# Editing a minibinder against a plasmid stabilization protein

The target is a plasmid stabilization protein from Candidatus Gottesmanbacteria, or possibly one domain of it.

Target sequence: MRIFLSSSYIRAYKRKIRKNSQRAVTIKEKIKVFQTNPTNPILSLHKLKDEKQDVWSFSLERNLRILFVHIPEGVLFIHIGTHDEVY

Starting 93-residue binder: MELTEEEKKLMEKVSKMDPEEFKEFAKTKDPEVKKKMLYKVFIWLADQIGDLFEEKKKAKNSKEYKEALELASKLKRLYSLLEEAKKLIEELN

The predicted pose of the binder on its target:
Amino acid sequence: MRIFLSSSYIRAYKRKIRKNSQRAVTIKEKIKVFQTNPTNPILSLHKLKDEKQDVWSFSLERNLRILFVHIPEGVLFIHIGTHDEVY
Amino acid sequence: MELTEEEKKLMEKVSKMDPEEFKEFAKTKDPEVKKKMLYKVFIWLADQIGDLFEEKKKAKNSKEYKEALELASKLKRLYSLLEEAKKLIEELN
Repeated sequence: MRIFLSSSYIRAYKRKIRKNSQRAVTIKEKIKVFQTNPTNPILSLHKLKDEKQDVWSFSLERNLRILFVHIPEGVLFIHIGTHDEVY
Repeated sequence: MELTEEEKKLMEKVSKMDPEEFKEFAKTKDPEVKKKMLYKVFIWLADQIGDLFEEKKKAKNSKEYKEALELASKLKRLYSLLEEAKKLIEELN
């Protein structure tokens, strides 16, 4: 599975790791889990709210998630944020 | 994704449509042109949705609750457009 990064994701990612370099390590590790098995239960993979939407979410840590959409070439990450930012 | 100035104006116009307006707007004789345009719209909408989460957070943090509600409403509209674009792309496959 190929992972592509949107400009919006990159901007949000930079905000999340500023002054928190350990978070970047955690994010990288969880992205590897996602690439290996996106249905791994620790990821809590699901669509946002409405089952008709193609915006998906998986967990990086207790209060941090990645949002993505499916594209023909793989997945496009569009945001990284807290539960309150996403829901 | 690089967009021409004309394409940027198109994306702004599309972002203000409802799904039925977008469906009518997307009609064209050439399926290959339609598919390429719809894919660009889909990616652009996804990127806009990503940025709106951050803008909504900023409005809430600044206690600009009216603006935060307007951004949430815009998110809902962009979600609907994203879904319509995906549906139209799938109809061409």

The site combines a hydrophobic strand surface (target L67, V69, L76 and I78, beside H79) with a polar rim. That rim includes target S7, S8, R11 and R15, the acidic D84 and E85, and a loop from E51 to V55. Binder helix 3 lies across the strands, while helix 4 meets the loop.

All structures and outcomes here come from computational prediction of the interface, not from measurement. Each trial edits the baseline, meaning the best design so far.

## Trial 1: E54I and K56R

Binder E54 forms a salt bridge with target R15, while binder K56 only grazes target E85. Relative to the baseline, predicted binding deteriorates sharply.

The binder shifts: I54 rests on target H79, R56 pairs with target E51, and hydrogen bonds to target S8 and H79 disappear. Removing R15's partner may contribute, but either edit could drive the shift.

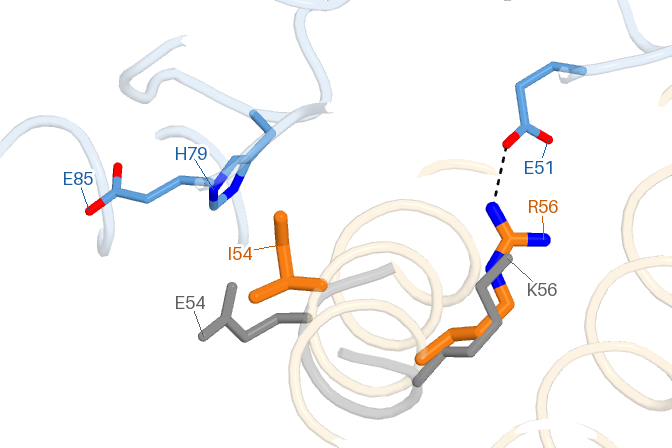
E54I and K56R near target E51, H79 and E85, with the old binder laid onto the new pose (old side chains gray, new orange, target blue). The close-ups each come from a single predicted structure, whose polar contacts are dashed; the text goes by what most predictions agree on, which may be fewer bonds.

## Trial 2: A46I and G50L

Binder A46 lightly brushes target V69, L76 and I78, and the backbone of binder G50 hydrogen-bonds to target H79. The modelled hold on the target becomes far looser.

No reliable pose emerges. Helix 3 probably lies too close to the strands for added bulk at one or both positions.

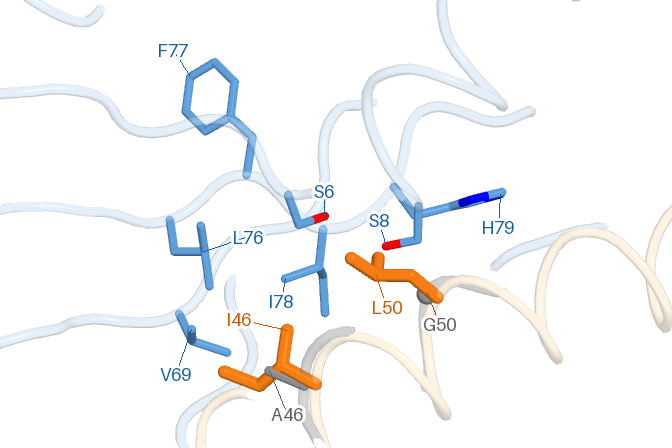
A46I and G50L laid onto the earlier pose, near target V69, L76, I78 and H79.

## Trial 3: F53R and K57Y

Binder F53 nestles against target L67, H79 and V86, and binder K57 pairs with target E85. If these edits go ahead, the baseline is expected to remain much the better binder.

R53 still touches target L67 and hydrogen-bonds to the V86 backbone, while Y57 lies against target D84 and E85 without a salt bridge. Putting a charge in a largely hydrophobic patch is a plausible cost.

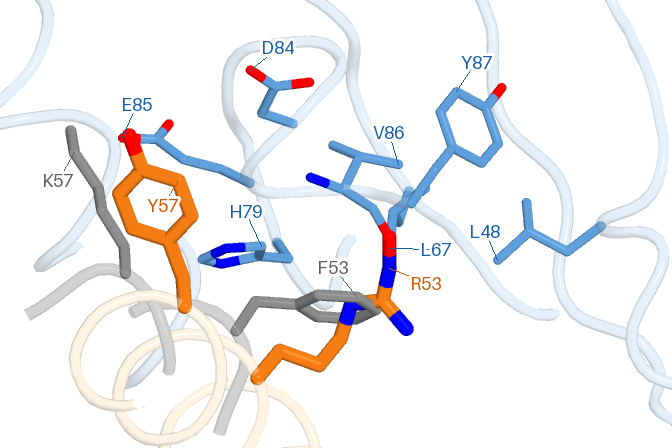
F53R and K57Y with target L67, H79, D84, E85 and V86.

## Trial 4: G50K and Y79T

Binder G50 meets target H79 through its backbone, and binder Y79 leans on target Q53 and V55. Engineered into the baseline, these edits greatly loosen predicted binding.

The binder cannot be placed with confidence. Crowding at its position 50 is again plausible, though Y79T may share the blame.

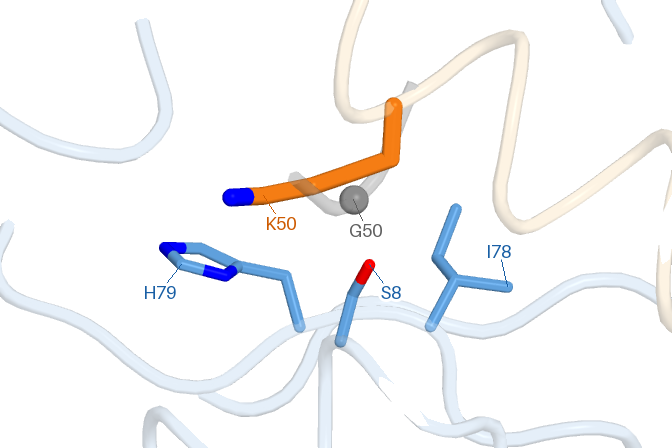
G50K with target S8, I78 and H79.

## Trial 5: D47G and D51E

Binder D47 hydrogen-bonds to target S7 and S8, and binder D51 forms a salt bridge with target R11. The pair seems to diminish predicted affinity.

Binder E51 keeps the bridge, but G47 loses the serine bonds, and hydrogen bonds to target E73 and H79 also go. Glycine offers little contact surface and tends to destabilize helices, which may explain the decline.

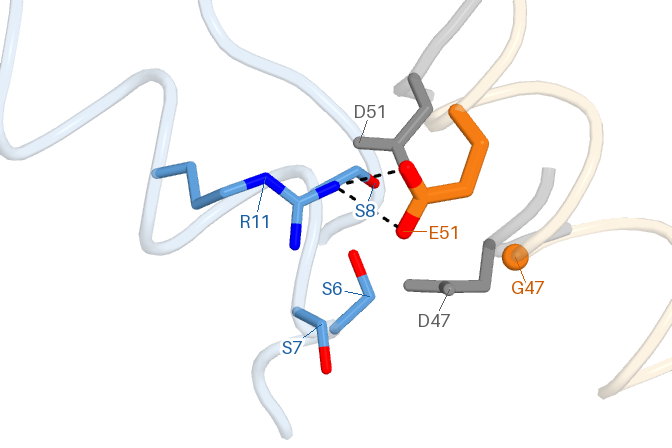
D47G and D51E with target S6, S7, S8 and R11.

## Trial 6: K60D and Y79F

Binder K60 just reaches target D84, and binder Y79 rests on target Q53 and V55. The variant's computed affinity is lower than the baseline's.

F79 keeps both contacts, while D60 has no steady partner. The contacts explain little, although an aspartate near the target's acidic D84 could be repelled.

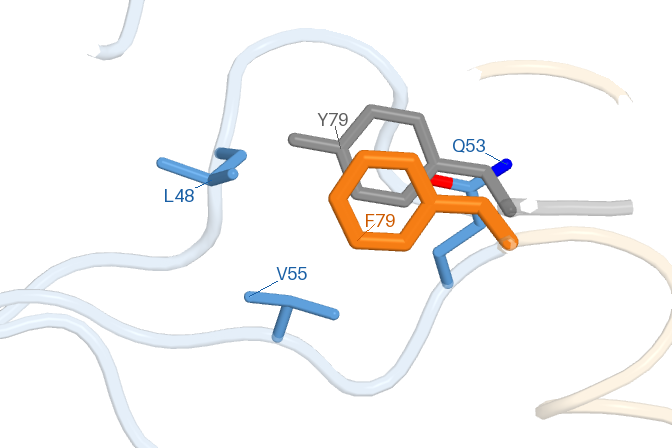
Y79F with target L48, Q53 and V55.

## Trial 7: D47N and E83K

Binder D47 bonds to target S7 and S8, and binder E83 lies against target K52. Predicted binding persists essentially unchanged, so the baseline stays.

N47 only skims the serines, and K83 touches target Q53. Hydrogen bonds to target E73 and H79 vanish again. Unless K83 compensates, these bonds and the serine bonds appear dispensable.

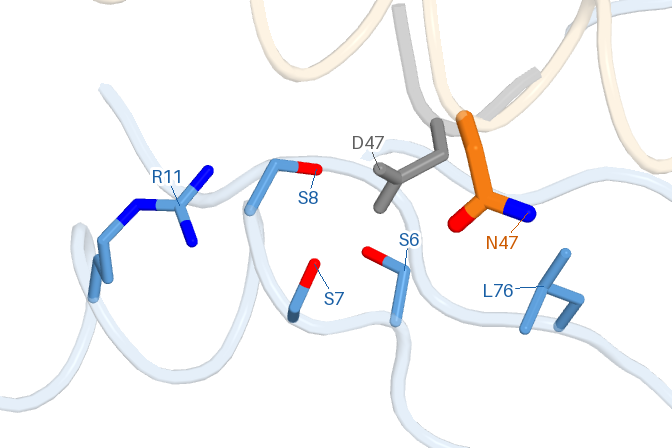
D47N with target S6, S7, S8, R11 and L76.

## Trial 8: I43M and E83Q

Binder I43 contacts target L76, and binder E83 contacts target K52. The modelled hold is neither tighter nor looser, and neither edit is kept.

M43 still covers target L76, suggesting that another hydrophobic side chain can serve. Q83 makes only glancing contact with the target loop.

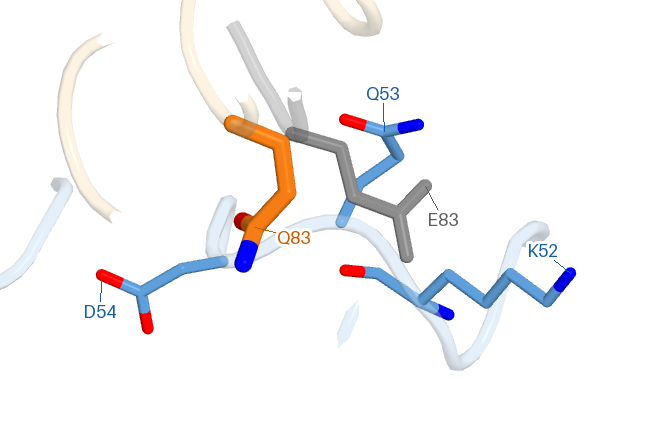
E83Q with target K52, Q53 and D54.

## Trial 9: A46Y and D47H

Binder A46 faces the target strands, next to D47 and its bonds to target S7 and S8. If these edits go ahead, the baseline is predicted to be the better binder by far.

No dependable pose results. As with A46I, a large side chain may not fit, though neither trial isolates position 46.

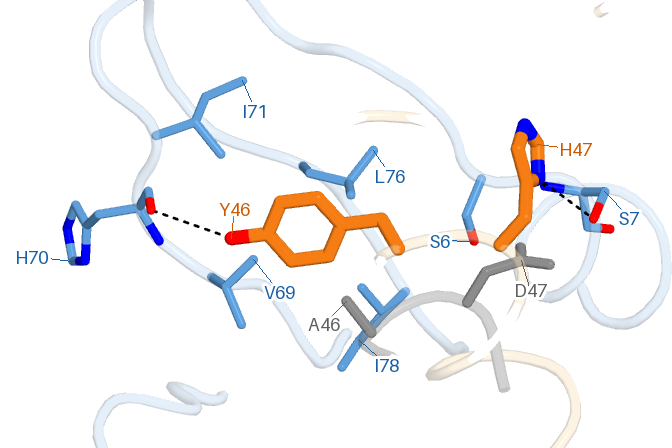
A46Y and D47H with target S6, S7, V69, L76 and I78.

## Trial 10: Y79L and E83S

On binder helix 4, Y79 touches target Q53 and V55, and E83 touches target K52. Engineered into the baseline, the edits tighten predicted binding, and both carry forward.

L79 retains contact with target Q53, and S83 gains a hydrogen bond to target D54. A small neutral donor probably suits that acidic residue better than glutamate does, but the credit belongs to the pair.

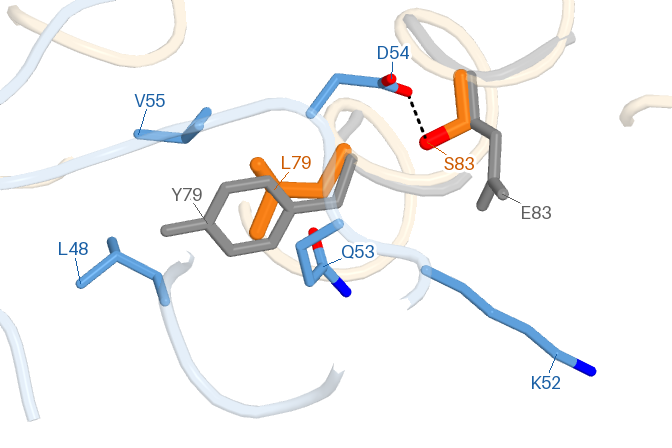
Y79L and E83S with target K52, Q53, D54 and V55.

## Trial 11: E54H and S80K

Binder E54 pairs with target R15 but sits near the like-charged target E85. Binder S80 has no steady contact. These edits seem to enhance computed affinity, and the variant becomes the baseline.

H54 lies against target R15 and hydrogen-bonds to it, while K80 grazes target E51. Binder Y39 and K76 gain contacts with target P72 and E51, respectively. Histidine may relieve repulsion while still engaging the arginine, and K80 may add weak attraction.

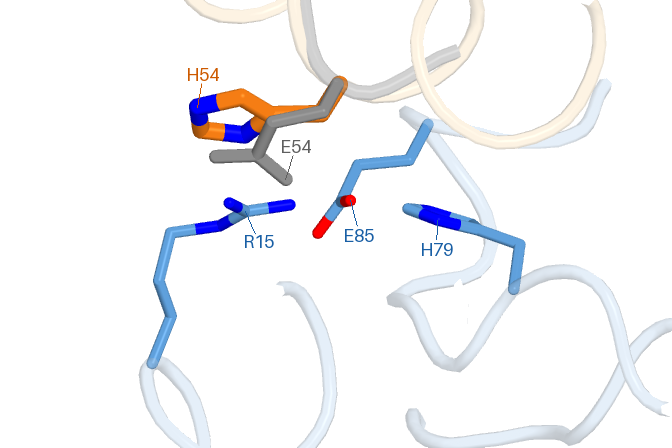
E54H with target R15, H79 and E85.

## Trial 12: F53L and L79R

Binder F53 now touches target K52, L67, H79 and V86, and binder L79 rests on target E51 and K52. The variant's predicted affinity is lower than the baseline's.

L53 keeps only target H79, and R79 moves to target Q53. Leucine probably cannot span the patch as the ring does, though the altered loop contacts may matter too.

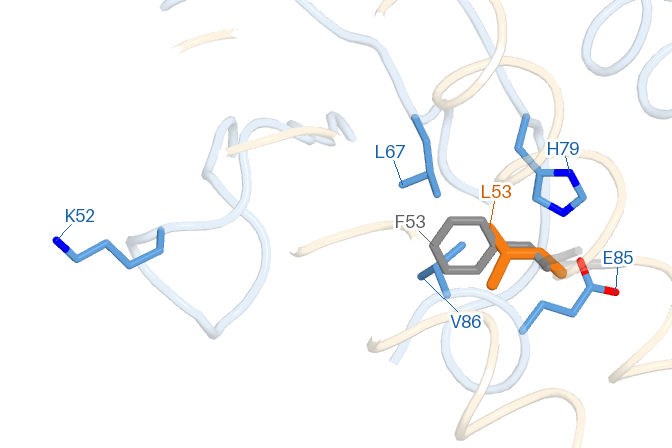
F53L with target K52, L67, H79 and V86.

## Trial 13: F53A and L79S

Binder F53, on the patch around target L67, and binder L79, on the target loop, both shrink. Relative to the baseline, modelled binding deteriorates greatly.

A53 reaches only target H79, whereas S79 still touches target E51 and K52. This points to the missing ring, although binder S83 also loses a hydrogen bond to target Q53.

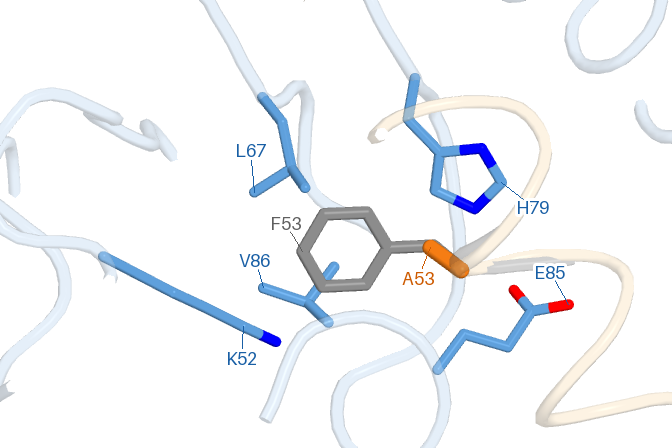
F53A with target K52, L67, H79 and V86.

## Trial 14: D51Q and K57H

Binder D51 pairs with target R11, and binder K57 lies along target E85. The predicted hold is about as tight as before, and the baseline stands.

Q51 hydrogen-bonds to target R11, and H57 contacts target D84 and E85. A neutral polar partner apparently suffices for the arginine.

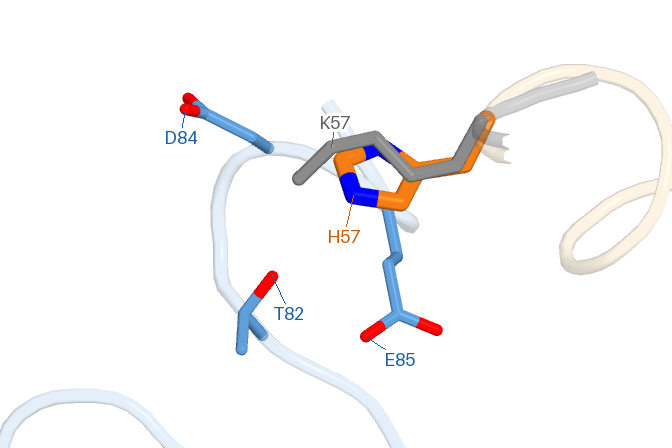
K57H with target T82, D84 and E85.

## Trial 15: I49L and L79V

Binder I49 brushes target I78, and binder L79 sits against target E51 and K52. If these edits go ahead, the baseline is expected to bind far better than the variant.

L49 settles onto target I78, but V79 has no steady contact, and binder K76 and S83 lose links to target E51 and Q53. Valine, branched close to the backbone, may disturb how helix 4 meets the loop, though I49L cannot be cleared.

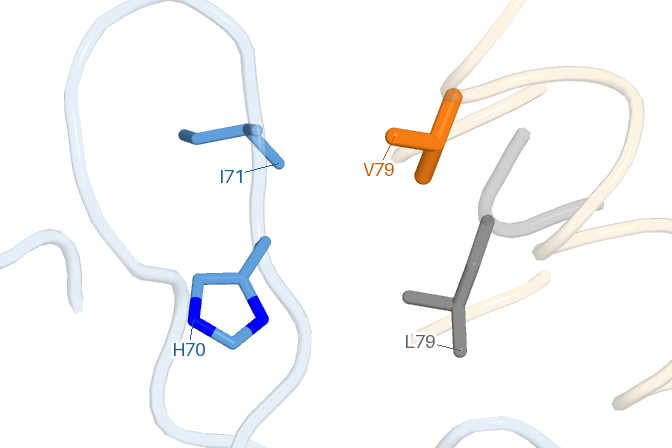
L79V with target H70 and I71, the old binder laid onto the new pose.

## Trial 16: D51H and H54W

Binder D51 pairs with target R11, and binder H54 hydrogen-bonds to target R15. Engineered into the baseline, these edits roughly preserve predicted binding and are not kept.

H51 hydrogen-bonds to target R11, and W54 lies against target R15. Aromatic rings often pack well with arginine, which may offset the lost hydrogen bond.

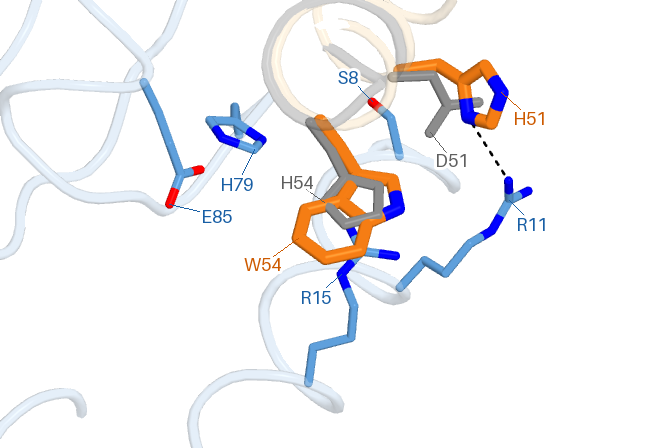
D51H and H54W with target S8, R11, R15, H79 and E85.

## The resulting design

The best design comes from trial 11 and carries E54H, Y79L, S80K and E83S. It is predicted to bind far better than the start, with a confidently modelled interface.

Final sequence: MELTEEEKKLMEKVSKMDPEEFKEFAKTKDPEVKKKMLYKVFIWLADQIGDLFHEKKKAKNSKEYKEALELASKLKRLLKLLSEAKKLIEELN

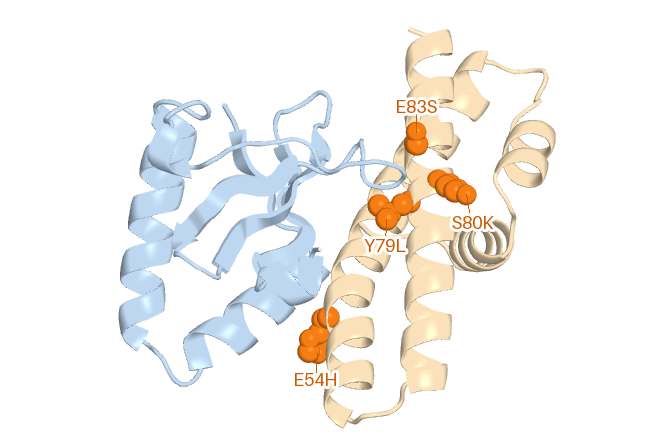
The final complex, with the target pale blue, the binder pale orange and the changed side chains as orange spheres.

## What this target wants from a binder

Because every edit comes in a pair, preferences at single positions are inferences. On binder helix 3, the predictions favor hydrophobic residues at 42 and 43 over target V69 and L76, small ones at 46 and 50, and phenylalanine at 53 against target L67, H79 and V86. At the rim, they favor aspartate or asparagine at binder 47, a polar partner for target R11 at 51, and an uncharged ring against target R15 at 54.

On binder helix 4, they favor leucine at 79 together with serine at 83 for the target loop. They weigh against bulk at binder 46 or 50, glycine at 47, loss of the ring at 53, loss of contact with target R15, and valine at binder 79.